Shaping a minibinder for a DUF2314 domain

The surface of this bacterial DUF2314 domain-containing protein poses a problem of mixed chemistry. Acidic side chains, which are costly to strip of water, lie among aromatic and aliphatic ones that gain from burial, and a binder has to accommodate both. None of the binders here has been made or assayed, so all structures and outcomes are computed.

Target sequence: MSNQSDERFDDFPVWRGFAGPGWLLEDCEAAARAHPKTFKRPAASRAPKLAVGDLVRLHFLLADPQMTSQSENPRAERMWVEICAMEPGAFLGHLTNEPQFIGALSPGDVIEFEWKHVAQLE

Starting minibinder, 70 residues: QLSPLTAEFFYNLLQRYPEQRAEILRSARRVFRAGARVLSDDELEEALRRAAAQGPGPGDYERAYREAYQ

Folding the sequences together gives this model.
Amino acid sequence: MSNQSDERFDDFPVWRGFAGPGWLLEDCEAAARAHPKTFKRPAASRAPKLAVGDLVRLHFLLADPQMTSQSENPRAERMWVEICAMEPGAFLGHLTNEPQFIGALSPGDVIEFEWKHVAQLE
Amino acid sequence: QLSPLTAEFFYNLLQRYPEQRAEILRSARRVFRAGARVLSDDELEEALRRAAAQGPGPGDYERAYREAYQ
Repeated sequence: MSNQSDERFDDFPVWRGFAGPGWLLEDCEAAARAHPKTFKRPAASRAPKLAVGDLVRLHFLLADPQMTSQSENPRAERMWVEICAMEPGAFLGHLTNEPQFIGALSPGDVIEFEWKHVAQLE
Repeated sequence: QLSPLTAEFFYNLLQRYPEQRAEILRSARRVFRAGARVLSDDELEEALRRAAAQGPGPGDYERAYREAYQ
């Protein structure tokens, strides 16, 4: 689903006066290219076989100022998303679990992503 | 017209995930529509740095936010 640039962020929580996403999906193609010995991804040939109901794992990067002030290695949450729709160049899926650090997200929330964001398949 | 609080989010991501620079800047362009779309990646990153520097420090940022955006 194409969003108006601000509609997806209208549901984004105002955390201590911040406006914005509070998280970002990792581009796992870029991560694998940067760390080829330690970051492995599903083969690209599996992308056309994805279907509604399939689970994909996405990496939700955090840049919460409180989280970042205490660590050199920012935390990421690795969560499973169940595909609920597919469009050219995009997938929509429902978040399957309660995040530990992202208060803006709840199970069932719709996440828009692309193949490049997929870190792992079931 | 970059919100300092939102710019801080993206600039912190740029510092922590250098390999994600392209994806971070793509997301920032979606959020900061008009100005960011005509800037190069380097210009956008500098704009984010400048806007983030105008945001609240780690101390009393809630008060600073009210004063800037009241």

Each candidate is made from the working design, the best so far, and compared with it. Residues belong to the binder unless marked as the target's.

1. L5E/R16L/Y17D alters helix 1 and the following loop. The starting design has no reliable placement on the target, so its residues have no assignable contacts. The candidate ranks lower and is also unplaced. Added negative charge may suit an acidic target poorly.

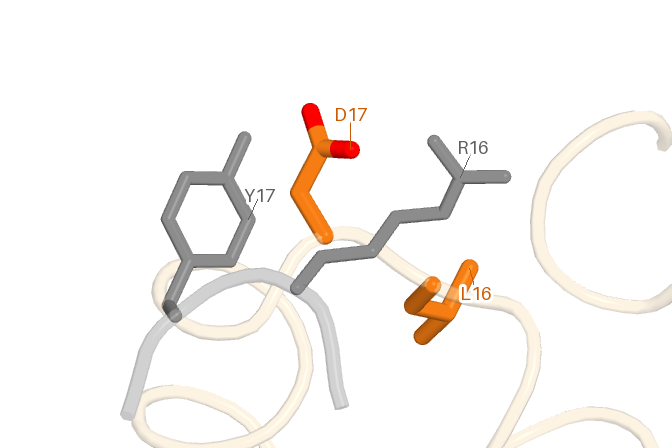
R16L/Y17D, with old side chains gray and new ones orange; target residues, blue in the close-ups, are too distant to appear here. These views use one predicted model apiece and draw its polar contacts as dashes; the text follows the consensus of the predictions, so the two can differ.

2. N12R/Y17N/A34L adds a charge to helix 1, removes the loop's aromatic ring and enlarges a helix 3 side chain. It is inferior by the score, with no dependable contacts to say why.

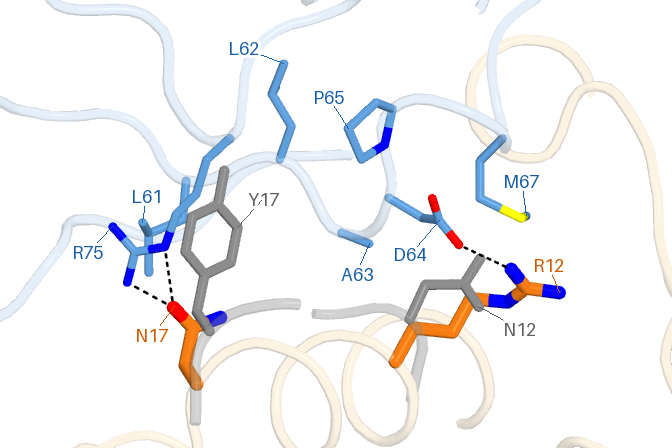
Y17N and N12R near target L61, L62, A63, D64 and R75.

3. Q20N/E23V shortens a loop amide and replaces a helix 2 acid with a branched hydrocarbon. The pair is computed to be unfavorable, and the docking stays uncertain.

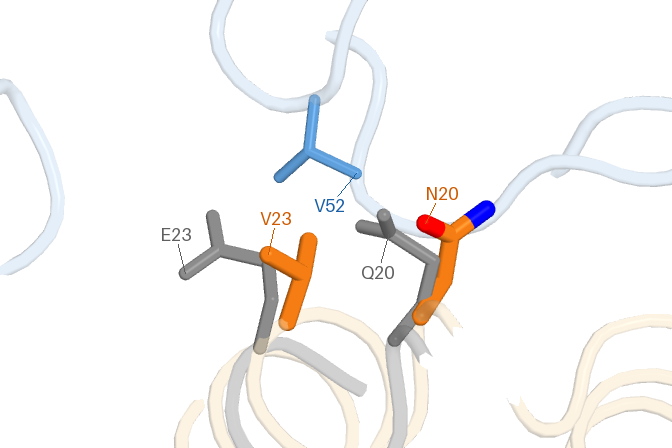
Q20N/E23V with target V52.

4. R26G strips a long, basic side chain from helix 2. It probably ranks lower. The binder remains unplaced, though losing a positive charge or loosening the helix with glycine could each carry a cost.

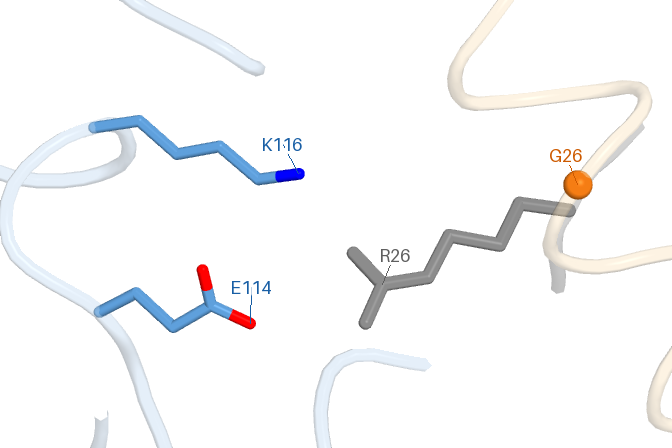
R26G with target E114 and K116.

5. N12M/Q20R exchanges two amides for a thioether in helix 1 and a cation in the loop. The candidate is predicted to bind more weakly, and no settled geometry explains it.

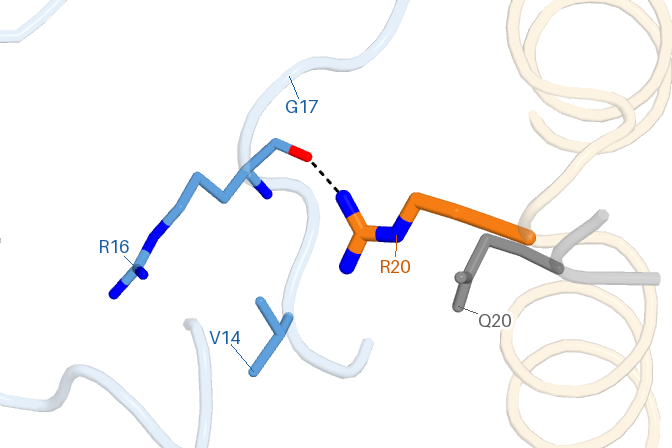
Q20R with target V14, R16 and G17.

6. F9Y/R50K adds a hydroxyl in helix 1 and swaps one base for another in helix 4. The ranking is essentially unchanged, so the starting sequence remains the working design. Y9 lies against target C84, A85, L92, H94 and V110, hydrogen bonding to the histidine, while K50 has no consistent partner. Finding a place to dock evidently need not bring a gain.

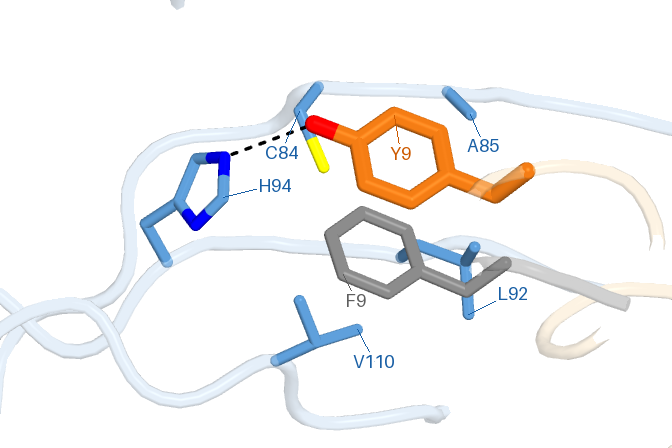
F9Y with target C84, A85, L92, H94 and V110.

7. L13F/Q20L/A34P puts a ring in helix 1, a hydrocarbon in the loop and a proline in helix 3. It ranks lower and finds no clear site. Proline may disrupt the helix, but its effect is not isolated.

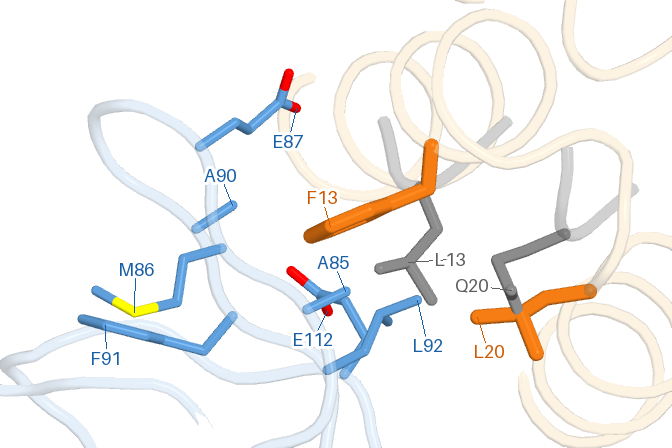
L13F and Q20L near target M86, F91, L92 and E112.

8. Y17F/F32L removes the loop tyrosine's hydroxyl and trims a hydrophobic residue in helix 2. The candidate ranks far higher and becomes the working design. The binder now has a defined position, with F17 against target L61, L62 and R75, and L32 making no lasting contact. Phenylalanine plausibly fits beside the leucines because it has no hydroxyl to desolvate, although L32 could contribute through the binder's fold.

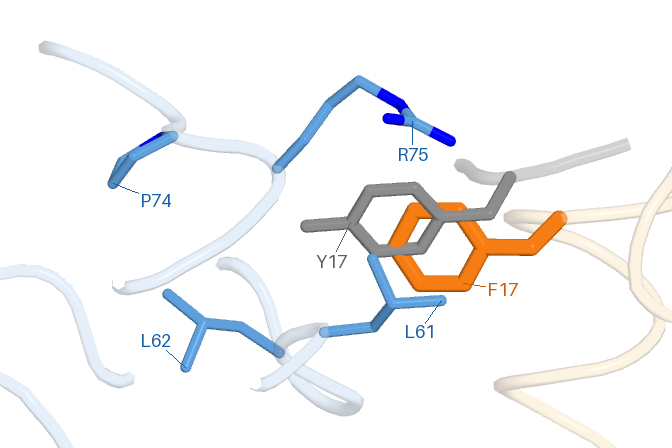
Y17F with target L61, L62, P74 and R75.

9. R16E/E23G/I24T changes three interface residues. R16 in helix 1 hydrogen bonds to the backbone of target L62 and P74. In helix 2, E23 forms a salt bridge with target K116 and a hydrogen bond with target H117, and I24 rests on target L24. The modelled interface deteriorates sharply, and the placement is lost. Glutamate cannot replace arginine as a hydrogen bond donor, glycine offers no salt bridge, and threonine is less hydrophobic, so all three are suspects.

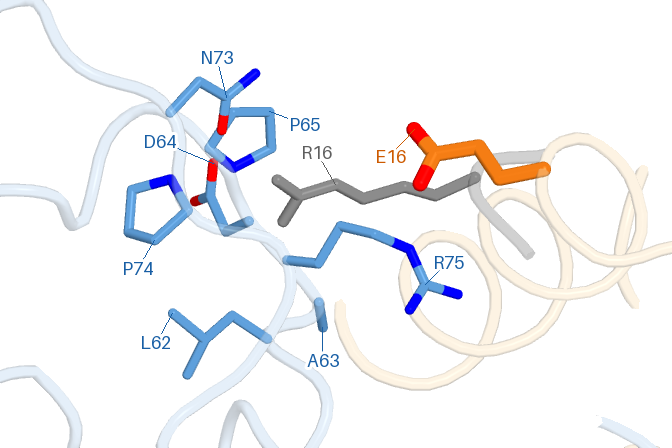
R16E with target L62, P65, P74 and R75.

10. F17Y/Q20L/E62R restores the hydroxyl beside target L61, removes the loop amide that bonds to the backbone of target D27, and reverses a helix 5 charge that grazes target G103. Predicted binding is much weaker, with no reliable docking. The loop substitutions are the likelier causes, adding polarity beside leucines while removing it where it makes a hydrogen bond.

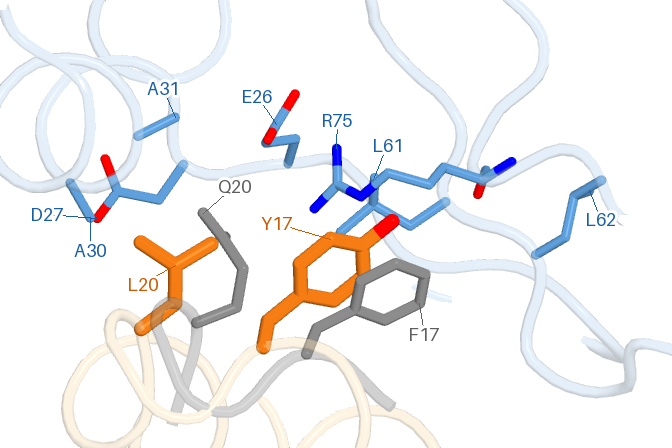
Q20L and F17Y with target E26, D27, L61, L62 and R75.

11. L13Q/Y61F/Y65F puts an amide where helix 1 meets target L24 and A63, and takes two hydroxyls from helix 5. There Y61 brushes target A63 and D64, and Y65 covers target G20 and P21. The candidate is far inferior by the score and loses its position. Burying glutamine against leucine may be costly, though the hydroxyls could also matter.

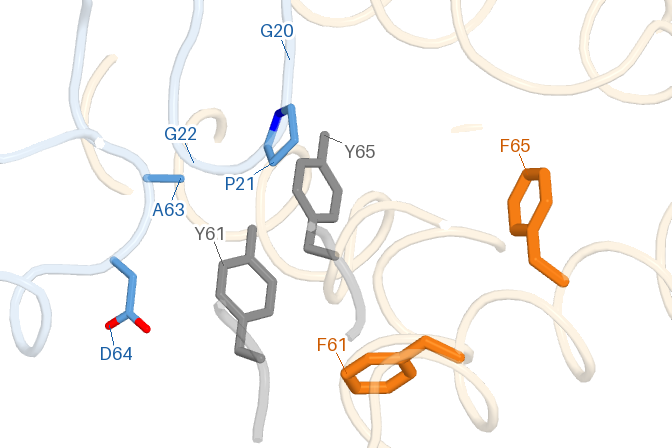
Y65F and Y61F with target G20, P21, G22, A63 and D64.

12. S27V replaces a helix 2 serine that hydrogen bonds to the backbone of target G17. The modelled interface improves, and V27 is carried forward. It nestles against target V14, W15 and L24, suggesting that nonpolar burial is worth more here than the hydrogen bond. The binder also shifts, bringing A64 and Y65 onto target F18. In exchange, F9 leaves target A19, F17 leaves target L62, and R26 loses its salt bridge to target E114.

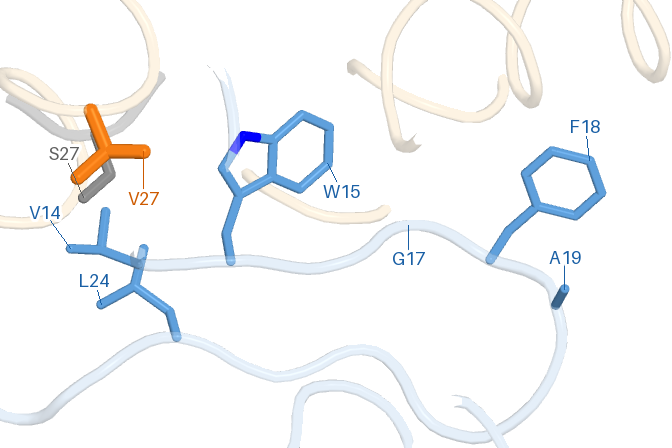
S27V with target V14, W15, G17 and L24.

13. N12F/Q20K/A64Y alters a glancing helix 1 contact with target A63, the loop amide lying against target E26, D27 and L61, and a helix 5 contact with target F18. It ranks far lower, and the docking becomes uncertain. Despite the nearby acids, lysine may fail to reproduce glutamine's backbone hydrogen bond, or the new rings may crowd the interface.

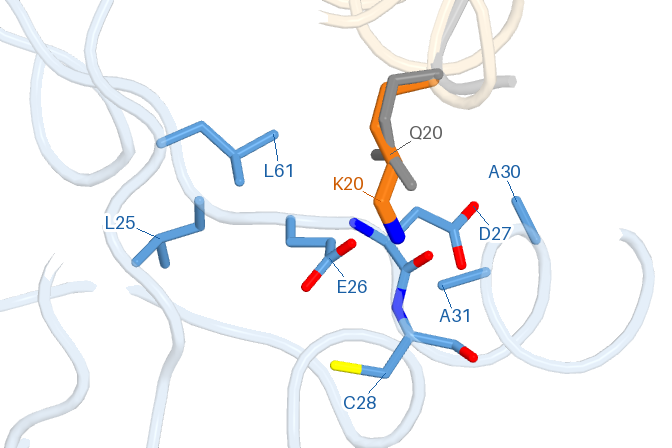
Q20K with target E26, D27 and L61.

14. E23K/V31L/Y65F reverses the charge paired with target K116, enlarges a helix 2 residue touching target W15, and removes the hydroxyl from the ring on target F18. The set is computed to be strongly unfavorable, leaving no trustworthy placement. Although E23 sits close to the acidic target D27, its bonds to target K116 and H117 may outweigh that repulsion. This fits candidate 9, but neither isolates the position.

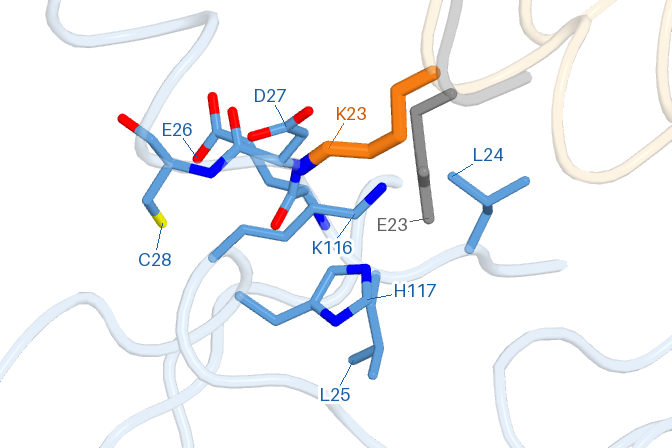
E23K with target D27, K116 and H117.

15. F9Y/F10Y/V27R makes three residues touching target W15 more polar. F9 also meets target G22, W23 and A63, and V27 meets target V14 and L24. The candidate is predicted to bind far more weakly. It docks differently, with both tyrosines hydrogen bonding to target E112 and R27 forming salt bridges to target E112 and E114. These polar links apparently cannot repay the loss of the earlier hydrophobic fit.

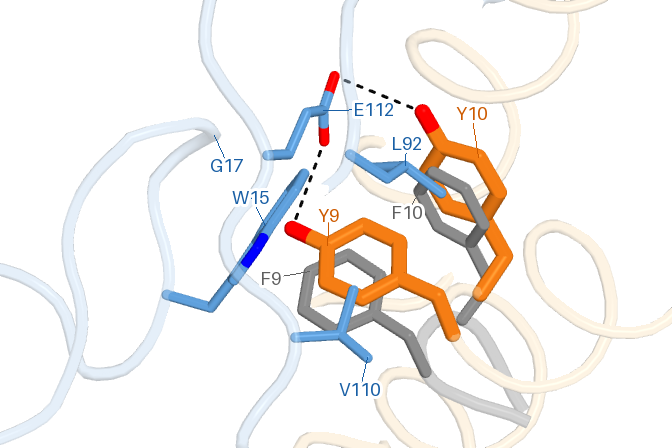
F9Y and F10Y with target W15, L92, V110 and E112.

16. L5A/F10Y/A64L resizes two residues that touch target F18, from helices 1 and 5, and adds a hydroxyl to the ring on target W15. It ranks higher and becomes the working design. In a shifted arrangement, Y10 lies on target L24, while A5 and L64 have no persistent contacts. N12 gains a hydrogen bond to the backbone of target D64, and R16 settles against target A63 and D64, as V27 leaves target V14 and Y65 leaves target F18. The gain may come from this reseating, with no single substitution clearly responsible. Since Y10 is acceptable here, suspicion in candidate 15 moves toward V27R or F9Y.

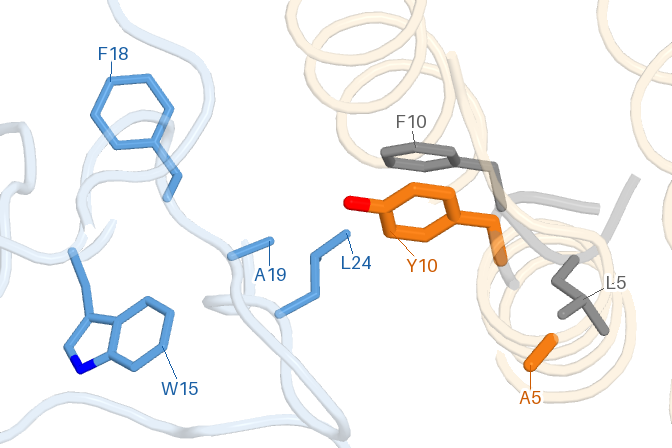
F10Y and L5A with target W15, F18, A19 and L24.

17. I24Y/R30H changes two helix 2 residues. I24 contacts target L24, while R30 lies on target F18 and forms salt bridges with target D6 and E112. The modelled interface deteriorates greatly and loses its defined geometry. Tyrosine may be too bulky for the isoleucine's space, and histidine is shorter than arginine and mostly uncharged.

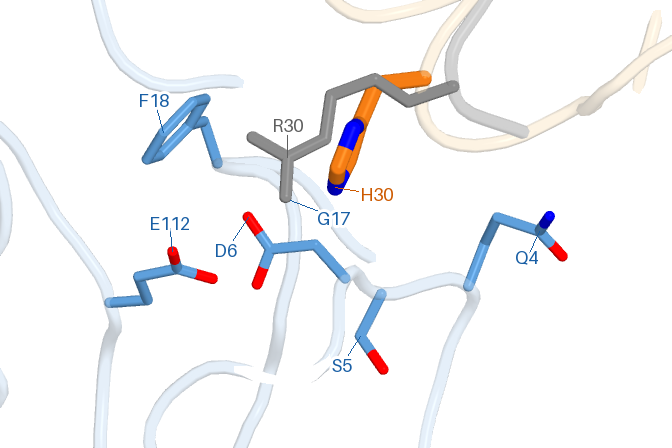
R30H with target D6, F18 and E112.

18. Q20E/G59Y turns the amide bonded to the backbone of target D27 into an acid, and adds a ring at a helix 5 position with no regular target contact. The candidate ranks far lower and cannot be placed reliably. Glutamate would face target E26 and D27, making repulsion a likely cause, although replacing glycine could also disturb the fold.

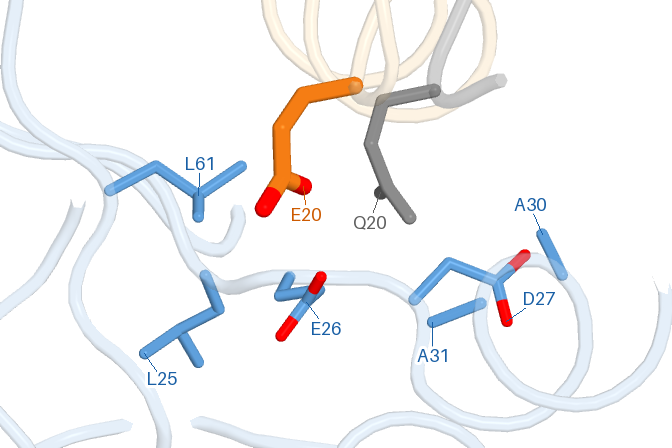
Q20E with target E26, D27 and L61.

19. R30S/Y65M removes the arginine bridging target D6 and E112, and the helix 5 ring now on target G22 and A63. Predicted binding is about the same, and the working design is retained. Neither new residue holds a target contact, and the N12 and R16 contacts gained in candidate 16 disappear. Unless opposing effects cancel, R30 and Y65 are dispensable, which points to I24Y as the likelier problem in candidate 17.

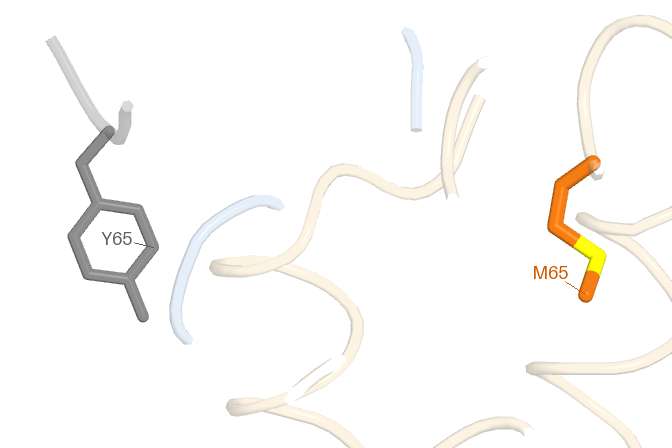
Y65M, with no target residue near enough to be drawn.

The best design overall is candidate 16, which carries L5A/F10Y/Y17F/S27V/F32L/A64L. It ranks far higher than the start and has a confidently predicted interface.

Final sequence: QLSPATAEFYYNLLQRFPEQRAEILRVARRVLRAGARVLSDDELEEALRRAAAQGPGPGDYERLYREAYQ

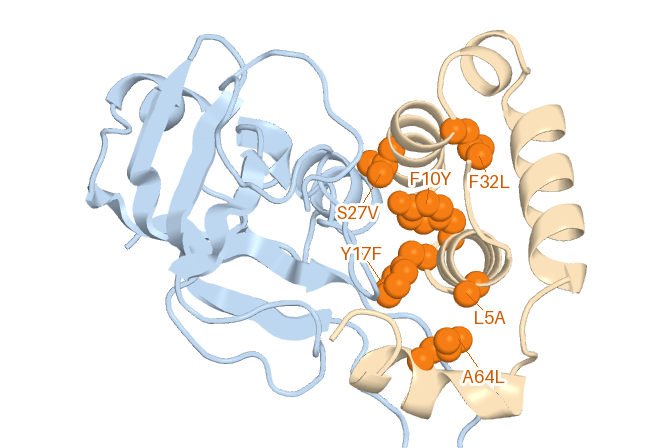
The final complex, with the target pale blue, the binder pale orange and side chains that differ from the start as orange spheres.

The predictions favor a hydrophobic center, with Y10, L13, I24 and V27 gathered around target L24, F9 on target G22, W23 and A63, and F17 against target L61 and R75. A compact nonpolar residue at position 27 has the cleanest support, because it is tested alone. An aromatic ring without a hydroxyl at position 17 accompanies the largest gain.

Around that center, they favor specific polar partners: arginine at 16 for the target backbone at L62, A63, N73 and P74, neutral glutamine at 20 for the backbone of target D27, and an acid at 23 for target K116 and H117. These preferences are inferred from combined substitutions. R26, paired with target E114, is probably worth keeping, whereas positions 30 and 65 appear more permissive than their contacts suggest.

The changes to avoid, by these predictions, are charged or strongly polar groups in the center, a bulky ring at 24, and loss of the polar partners at 16, 20 and 23. Extra salt bridges to this acidic target do not appear to replace a close nonpolar fit.